Side-chain edits at an antibody interface with a Turicibacter acetyltransferase

The starting design was an antibody Fv that sat across a patch of helices and loops on a GNAT family acetyltransferase from Turicibacter. All structures were computed, and each outcome is a prediction about binding rather than a measurement.

Target sequence: MLQVVNIKQSPIGTEKAIQYIQNVWNHQNQVSQFYDEICHLSLAGDSLNDFYVLVNDEKIIGCCGLIKNDVLKKADRYPWITSLYIDEVYRGRNYGQLLMNHVIHRAQLLGYPKVYLTTGKTDYYRRHGWRELESDLNEKTNKIYYKKLTEQR

Starting design: VH: QVQLQQSGAELAKPGASVNLSCKASGYTFDYPRDHWVKQRPGQGLEWIGYIWDSIDFVSYNQQFKDKATLTADKSSSTAYMQLSRLTYEDSSVYYCARDPFDYETSQFLMRVWGTGTTVTVSS VL: DVLMTQIPLSLPVSLGDQASISCRSSQNLLLASGNTYLEWYLQKPGQSPKLLIYKVSNRFSGVPDRFSGSGSGTDFTLKISRVEAEDLGVYYCFQNTGPIKTFGSGTKLEIK

This is the structural model for those sequences.
């Protein structure tokens, strides 16, 4: 069955889940020791850095992360949604949104007032309730978006 | 340019504890990681651990988990290591090192080192 | 923890000689990301260590081209094509793969 699980509860084991995520970074030319290392840190029981996989039966078909701070971003903006990926053959089925919703809910449960991400898909996020933040001058094609998580009356 | 200033030499008795400090000055990253390295006289380097304060994480070499406690004070750019239940084997020079993320290499590199603090444990 | 073993422990040389230092890890250091975070450091007497090589074979800024690193998986080598007096000291390999890091045992490069 289709489910989103923390890599610690992966049905094929944590090592395979970490390898999947590392392969995603490699294929996307996003290779960085920051991500290689922080993914392993998510195995700590009291970690504030979580990685999730989308599992169909016993096959991982996607991933997403929620990290407290990204060393490549300003320290006053946290947490970050990172490494969102769906296997090409499973795209177009709203599975990315399924992962995203899980991670947003996790950020709410942890009490964060906002959640951040960086993307080049500006039209999609604007239409789905994300607000654009003025980006640093170093990000020419990607923009920073945030979503407020505070309860409204 | 980052420089690391370590606290002065320590003389302690077996069973006691000592606190070592490592203060960064000059240019600093927003997300410092501070490593600690032990070197006994005439011996090799032993990695003790690091503190990655910005993500509330500390990593220890297994051999030092019950010996060392790493903390940091972001406001003063100072990292600390407490060594507890000292024995004669704890007599060493202790280095701190900072590994700023390098965008060219895409990794953390220990390229900034303190000059070391000598701890002597004797009765 | 990953155990890092160096040979030899002591390497006496004459100036101008080629030197070769081996480092072996107890675990494969190749990550699925394609990276191998294997580094080499030099510590001269009375000094703090200095970075020479990162990611197996890349020289850090300012390191002379007579230094070269090679290897993969569990076996790594540092070579110095023509030893100069400033190269004397203790060489350490260092695995920087995960949250727990490990230095090798060290190799002392000294004059015969």
């Amino acid at each position: 069955m289709l489910q989103v699980v923390n890599i610690k509860q992966s049905p094929i084991g944590t090592e395979k889940a970490i390898q999947y995520i590392q392969n995603v970074w490699n294929h996307q030319n996003q290779v960085s020791q920051f991500y290689d290392e922080i993914c392993h840190l998510s195995l700590a029981g009291d970690s504030l850095n979580d990685f999730y996989v989308l599992v169909n039966d016993e096959k991982i078909i996607g991933c997403c992360g929620l990290i407290k701070n990204d060393v490549l971003k300003k320290a006053d903006r946290y947490p970050w949604i990172t490494s969102l990926y769906i296997d090409e053959v499973y795209r177009g089925r709203n599975y990315g949104q399924l992962l995203m919703n899980h991670v947003i809910h996790r950020a709410q449960l942890l009490g964060y007032p906002k959640v951040y991400l960086t993307t080049g898909k500006t039209d999609y996020y604007r239409r789905h309730g994300w607000r654009e933040l003025e980006s640093d001058l170093n990000e020419k094609t990607n923009k920073i978006y945030y979503k407020k998580l505070t309860e409204q009356r | 340019q980052v420089q690391l200033q370590q606290s002065g030499a320590e003389l302690a008795k077996p069973g006691a504890s000592v606190n070592l400090s490592c203060k960064a000055s000059g240019y600093t990253f927003d997300y410092p990681r501070d490593h600690w390295v032990k070197q006994r006289p005439g011996q090799g380097l032993e990695w003790i651990g690091y503190i990655w304060d910005s993500i509330d994480f500390v990593s220890y070499n297994q051999q030092f988990k019950d010996k060392a406690t790493l903390t940091a004070d972001k406001s003063s750019s100072t990292a600390y290591m407490q060594l507890s239940r000292l024995t004669y084997e704890d007599s060493s020079v202790y280095y701190c090192a900072r590994d700023p993320f390098d965008y060219e290499t895409s990794q953390f590199l220990m390229r900034v080192w303190g000059t070391g603090t000598t701890v002597t444990v004797s009765s | 923890d990953v155990l890092m073993t160096q040979i030899p422990l002591s390497l006496p040389v004459s100036l101008g000689d080629q030197a070769s230092i081996s480092c072996r890890s107890s675990q494969n250091l190749l990550l699925a990301s394609g990276n191998t975070y294997l580094e080499w450091y030099l510590q001269k007497p009375g000094q703090s260590p200095k970075l020479l090589i990162y990611k197996v074979s890349n020289r850090f800024s300012g390191v002379p081209d007579r230094f070269s690193g090679s290897g993969s998986g569990t076996d790594f080598t540092l070579k110095i094509s023509r030893v100069e007096a400033e190269d004397l000291g203790v060489y350490y390999c260092f695995q920087n793969t995960g949250p727990i890091k490990t230095f090798g045992s060290g190799t002392k490069l000294e004059i015969k």

Binder residues carry the prefix H: (heavy chain) or L: (light chain), and target residues carry none. Numbering runs sequentially along each chain, not by an antibody scheme.

The target's E37 formed salt bridges with H:R33 and L:K101. Its Q33 was surrounded by CDR-H3, L:Y37 and L:N96, while D36 hydrogen-bonded to L:S33 and L:Y37. H:W52 lay against F34 and L41, and H:Y31, H:F101 and H:Y103 met the loop from V71 to A75. Each trial was compared with the parent sequence, the best design up to that point.

Trial 1, H:I55Q + H:E104K + H:Q107D + L:P99L, was predicted to strengthen binding. In CDR-H2, H:I55 had only grazed the target, whereas glutamine rested on L41 and hydrogen-bonded to N49 and the backbone of N69. An amide plausibly suited this partly polar site, although no edit was tested alone. H:104 remained without steady contact, H:107 stayed on Q33 and L:99 on H40 and L41, and H:Y50 lost its hydrogen bond to E37. The variant became the parent sequence.

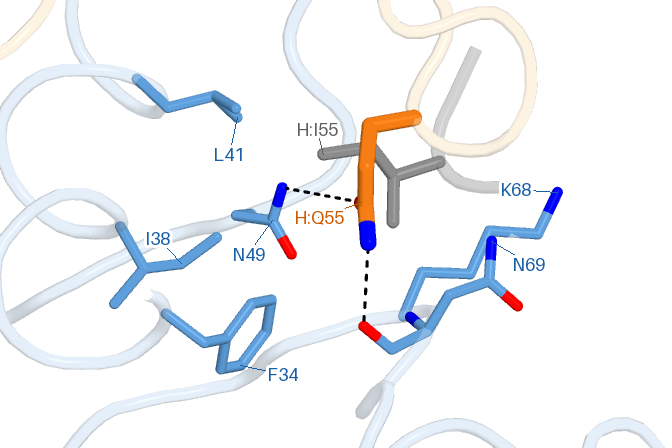
H:I55Q beside F34, I38, L41, N49, K68 and N69, with the old side chain gray, the new one orange and target residues blue. In every panel, a dashed line is a polar contact in that particular model; the text goes by what most predictions agree on, which may be fewer bonds.

Trial 2, H:W52I + H:F101T, was expected to hurt binding badly and was discarded. H:W52 had covered F34 and L41, but isoleucine reached only V71. Threonine at H:101, in CDR-H3, kept neither of the phenylalanine's contacts with V71 and L72. The pose shifted, and H:Y31 left V71 and A75. The smaller side chains probably could not cover the hydrophobic surface spanned by the rings.

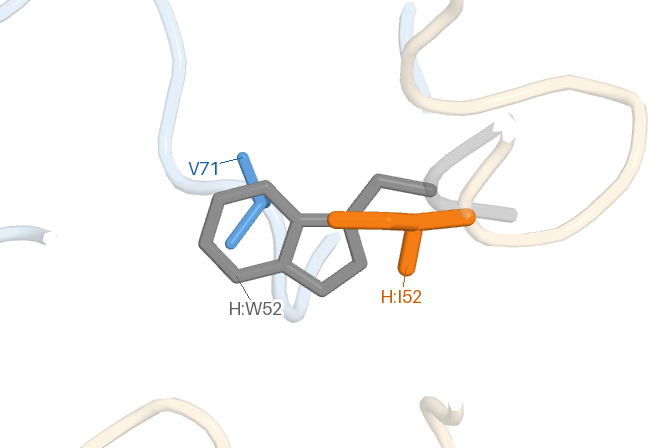
H:W52I near V71, with the old binder laid onto the new pose.

For trial 3, H:S54H + H:D107E + L:Y37K + L:L99S, the predicted effect was strongly negative. The variant could not be placed reliably, so only its parent's contacts are informative. L:Y37, in CDR-L1, had lain against Q33 and D36 and hydrogen-bonded to both, a role that a flexible lysine might fill poorly. The other edits altered residues touching N69, Q33, H40 and L41, and could also have contributed.

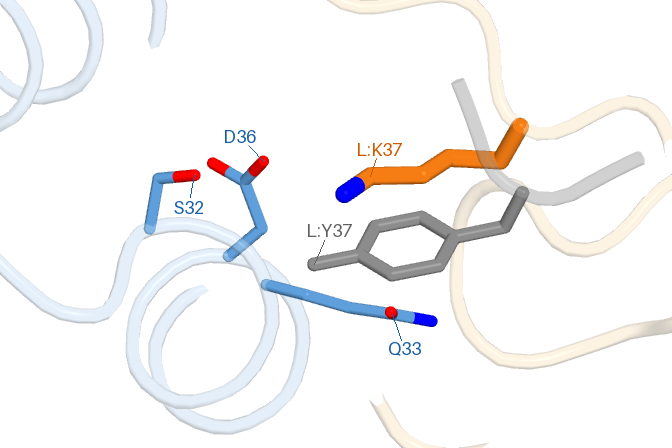
L:Y37K with S32, Q33 and D36.

Trial 4, H:Y31F + H:Y103R + L:L30V, was expected to help binding. In CDR-H1, H:F31 gave up the tyrosine's hydrogen bond to the A75 backbone, but stayed against N69, V71 and A75 and added D70. H:Y103 had no steady contact in the parent sequence, whereas arginine lay along L72 and hydrogen-bonded to its backbone. Its long chain and terminal donors seem suited to an exposed loop, though the gain cannot be assigned to one edit. L:30 made no lasting contact as either residue. All three edits were carried forward.

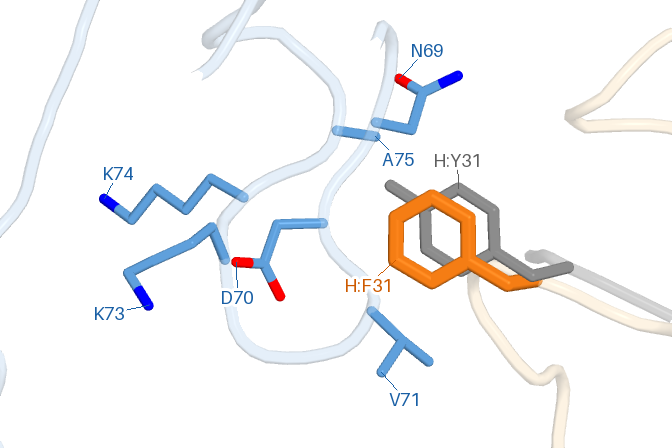
H:Y31F beside N69, D70, V71, K73, K74 and A75.

Trial 5, H:F101Y + L:G98P, left predicted binding essentially unchanged. Tyrosine preserved the contacts with F34, V71 and L72, suggesting room for a hydroxyl on the ring. In CDR-L3, proline touched E37 and H40 where glycine had only brushed E37, but L:N96 lost its hydrogen bonds to Q33. These changes may have offset each other, and the parent sequence was retained.

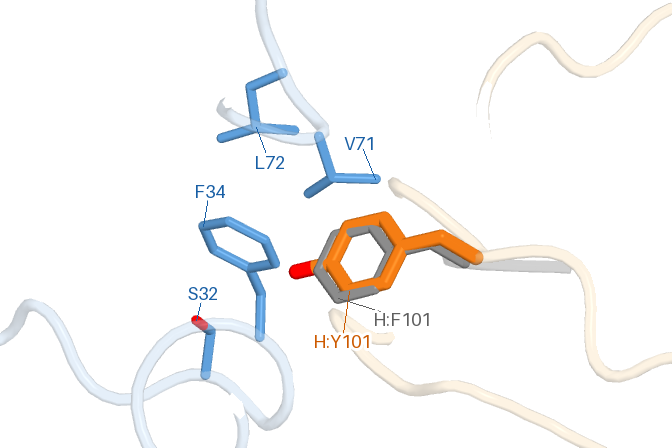
H:F101Y among S32, F34, V71 and L72.

Trial 6, H:R33D + H:F101Y + L:S33M, was predicted to weaken binding sharply. No dependable model of the complex emerged. Aspartate replaced the salt-bridge partner of E37 with a like charge, and methionine lacked the hydroxyl that L:S33 could offer D36. Since H:F101Y had been tolerated in trial 5, these two edits were the likelier causes.

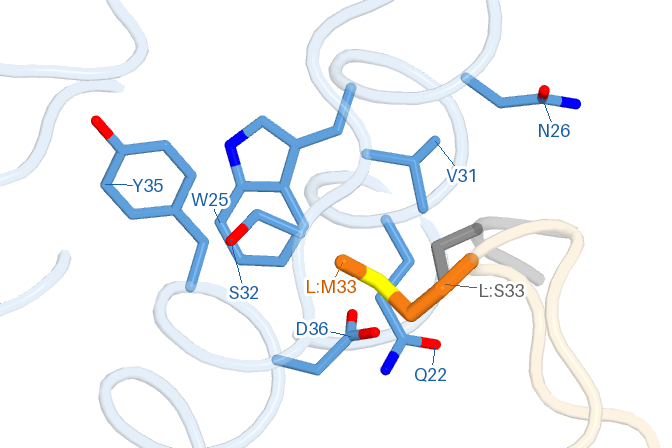
L:S33M near Q22, N26, V31 and D36, with the variant laid onto the earlier design's pose.

In trial 7, H:Q55F + H:F101Y + L:A32S, the predicted effect was about neutral. H:F55 lost the hydrogen bond to N49 but spread over F34, I38, L41, N49 and N69, so broader packing may have compensated. H:Y101 kept V71 and L72 but not F34. L:S32 still hydrogen-bonded to Q22, without the alanine's packing against Q19 and Q22. None of the edits was adopted.

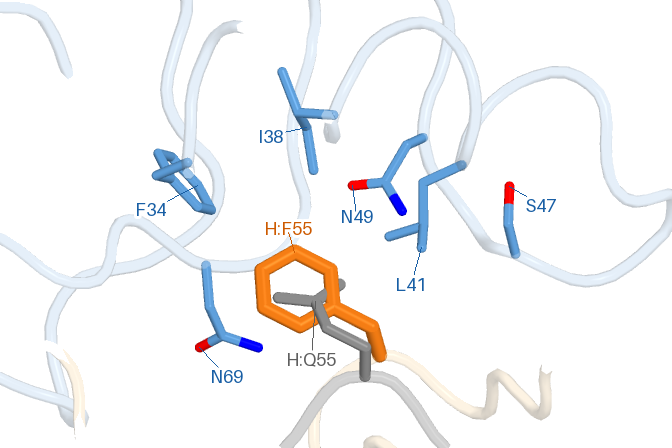
H:Q55F among F34, I38, L41, S47, N49 and N69.

Trial 8, H:Y50R + H:F101P + L:A32G + L:S33R, was expected to hurt binding severely. Its placement on the target was uncertain. Proline removed the ring that had met F34, V71 and L72, and glycine removed the methyl group beside Q19 and Q22. The arginines replaced hydrogen-bond partners of E37 and D36. Despite their complementary charge, they may have been too bulky, but their effect was not isolated.

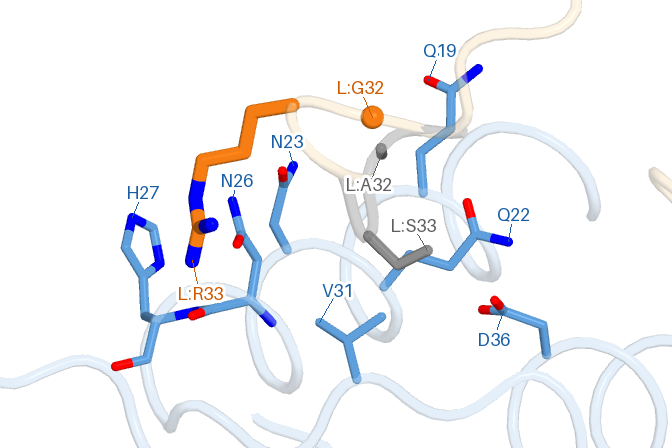
L:S33R + L:A32G near Q19, Q22, N26, V31 and D36, with the variant laid onto the earlier design's pose.

The predicted effect of trial 9, H:D99S + L:L31A, was positive. H:99 had no steady contact before or after, and L:A31 touched D36 as leucine had. Beside it, the backbones of L:A32 and L:S33 gained hydrogen bonds to N26 and D36, respectively. The smaller residue may have let CDR-L1 settle closer, although an indirect effect of H:D99S is also possible. This variant became the parent sequence.

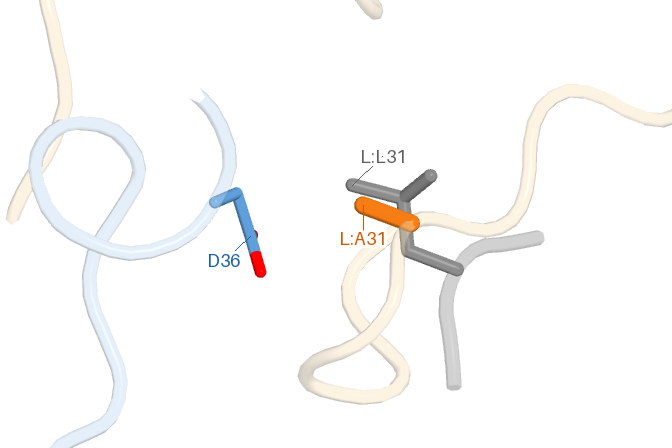
L:L31A beside D36, with the old binder laid onto the new pose.

Trial 10, H:R33E + H:R103E + L:Y37K, was predicted to weaken binding greatly. The model gave no trustworthy arrangement for the complex. An acid again replaced the partner of E37, and glutamate at H:103 could not donate the arginine's hydrogen bond, which now went to the V71 backbone. L:Y37K again removed the ring beside Q33 and D36. Any of these could have contributed.

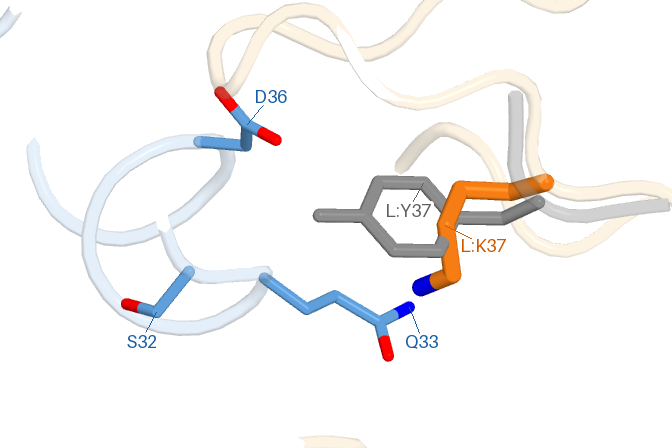
L:Y37K with S32, Q33 and D36, with the variant laid onto the earlier design's pose.

Trial 11, H:F31M + H:F57E, had a large negative predicted effect. Methionine touched D70 and V71 but lost the phenylalanine's contacts with N69 and A75. In CDR-H2, H:E57 kept L41 but lost A44, and its neighbour H:D56 left L48. Reduced aromatic packing and a charge against hydrophobic L41 probably outweighed a regained hydrogen bond between H:S54 and N69.

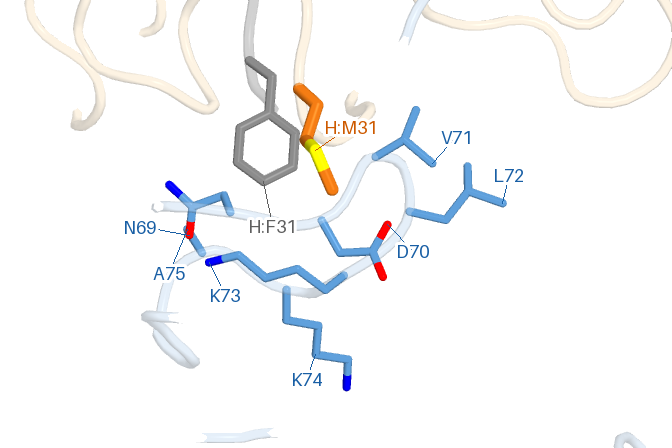
H:F31M beside the target loop from N69 to A75.

Trial 12, H:R103S + H:K104E + L:A31L + L:L99P, was expected to hurt binding considerably. Serine lost the arginine's hold on V71 and L72, and the other edits restored starting residues. L:L31 still touched D36, but the L:S33 backbone bond to D36 disappeared, consistent with the reading of trial 9. L:P99 kept H40 and L41 but lost E37. H:104 stayed clear of the target, so contacts do not explain any part it played.

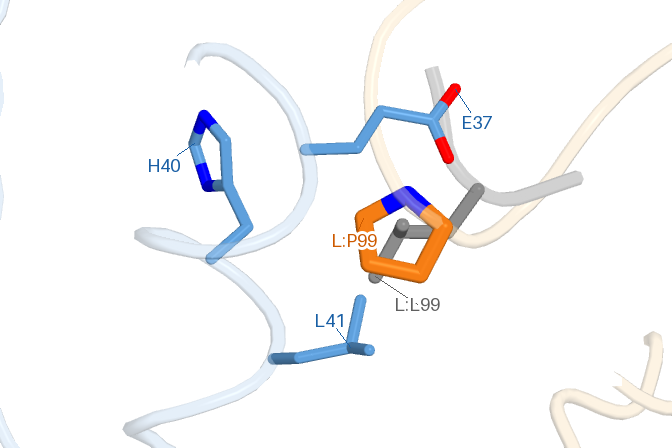
L:L99P beside E37, H40 and L41.

Trial 13, H:D30E + H:F31L + H:Y50I + H:S54A, was predicted to weaken binding substantially. The variant's position could not be modelled with confidence. H:D30 had touched A75, while H:Y50 and H:S54 had made only glancing contact. Losing the H:F31 ring from N69, V71 and A75 was one plausible cause, though changes in loop shape could not be excluded.

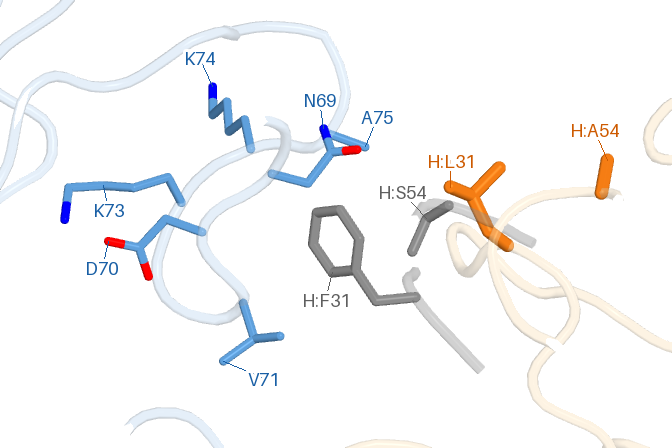
H:F31L + H:S54A near N69, D70, V71 and A75, with the variant laid onto the earlier design's pose.

For trial 14, H:F31M + H:F108N + L:A32K, the predicted effect was markedly negative. H:M31 again lost A75. In CDR-H3, H:N108 kept its contacts with Q33 and hydrogen-bonded to E37 but left F34, while H:F101 moved off S32 and L72 towards F34. L:K32 formed a salt bridge with E15 and touched I18, but lost the backbone bond to N26. The new polar contacts apparently did not repay these losses.

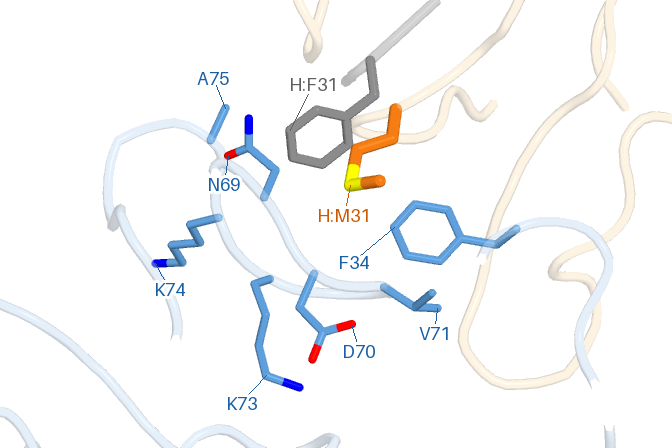
H:F31M near F34, N69, D70, V71 and A75.

The best design was that of trial 9, which accumulated H:Y31F + H:I55Q + H:D99S + H:Y103R + H:E104K + H:Q107D + L:L30V + L:L31A + L:P99L. It was predicted to bind far more strongly than the starting design, with a confidently modelled interface.

Final design: VH: QVQLQQSGAELAKPGASVNLSCKASGYTFDFPRDHWVKQRPGQGLEWIGYIWDSQDFVSYNQQFKDKATLTADKSSSTAYMQLSRLTYEDSSVYYCARSPFDRKTSDFLMRVWGTGTTVTVSS VL: DVLMTQIPLSLPVSLGDQASISCRSSQNLVAASGNTYLEWYLQKPGQSPKLLIYKVSNRFSGVPDRFSGSGSGTDFTLKISRVEAEDLGVYYCFQNTGLIKTFGSGTKLEIK

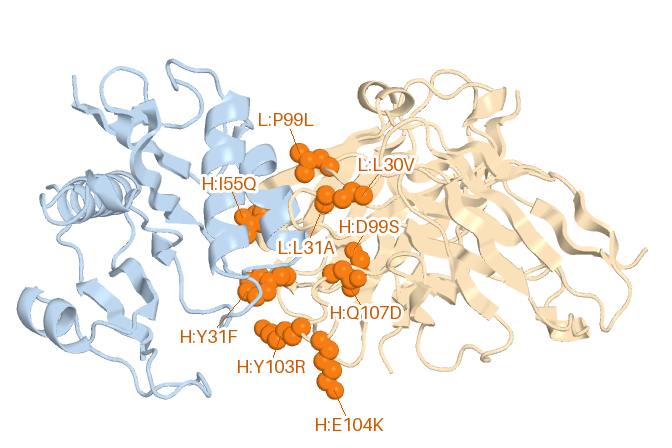
The whole final complex, with the target pale blue, the binder pale orange and side chains that differ from the start as orange spheres.

Because edits always came in groups, preferences at single positions remain inferences. The predictions favored aromatic side chains at H:31, H:52, H:57, H:101 and H:108, covering F34, L41 and the loop from N69 to A75. They also favored keeping H:R33 and L:K101 against E37, and L:Y37 and L:S33 as hydrogen-bond partners of D36, with L:Y37 also holding Q33. The best design added arginine at H:103 to reach the loop backbone, alanine at L:31 and leucine at L:99. Glutamine and phenylalanine both appeared acceptable at H:55, as did tyrosine at H:101. The changes to avoid, on these predictions, were acids at H:33 or H:57, long side chains at L:33, and the exchange of interface rings for non-aromatic residues, even where a new polar contact appeared.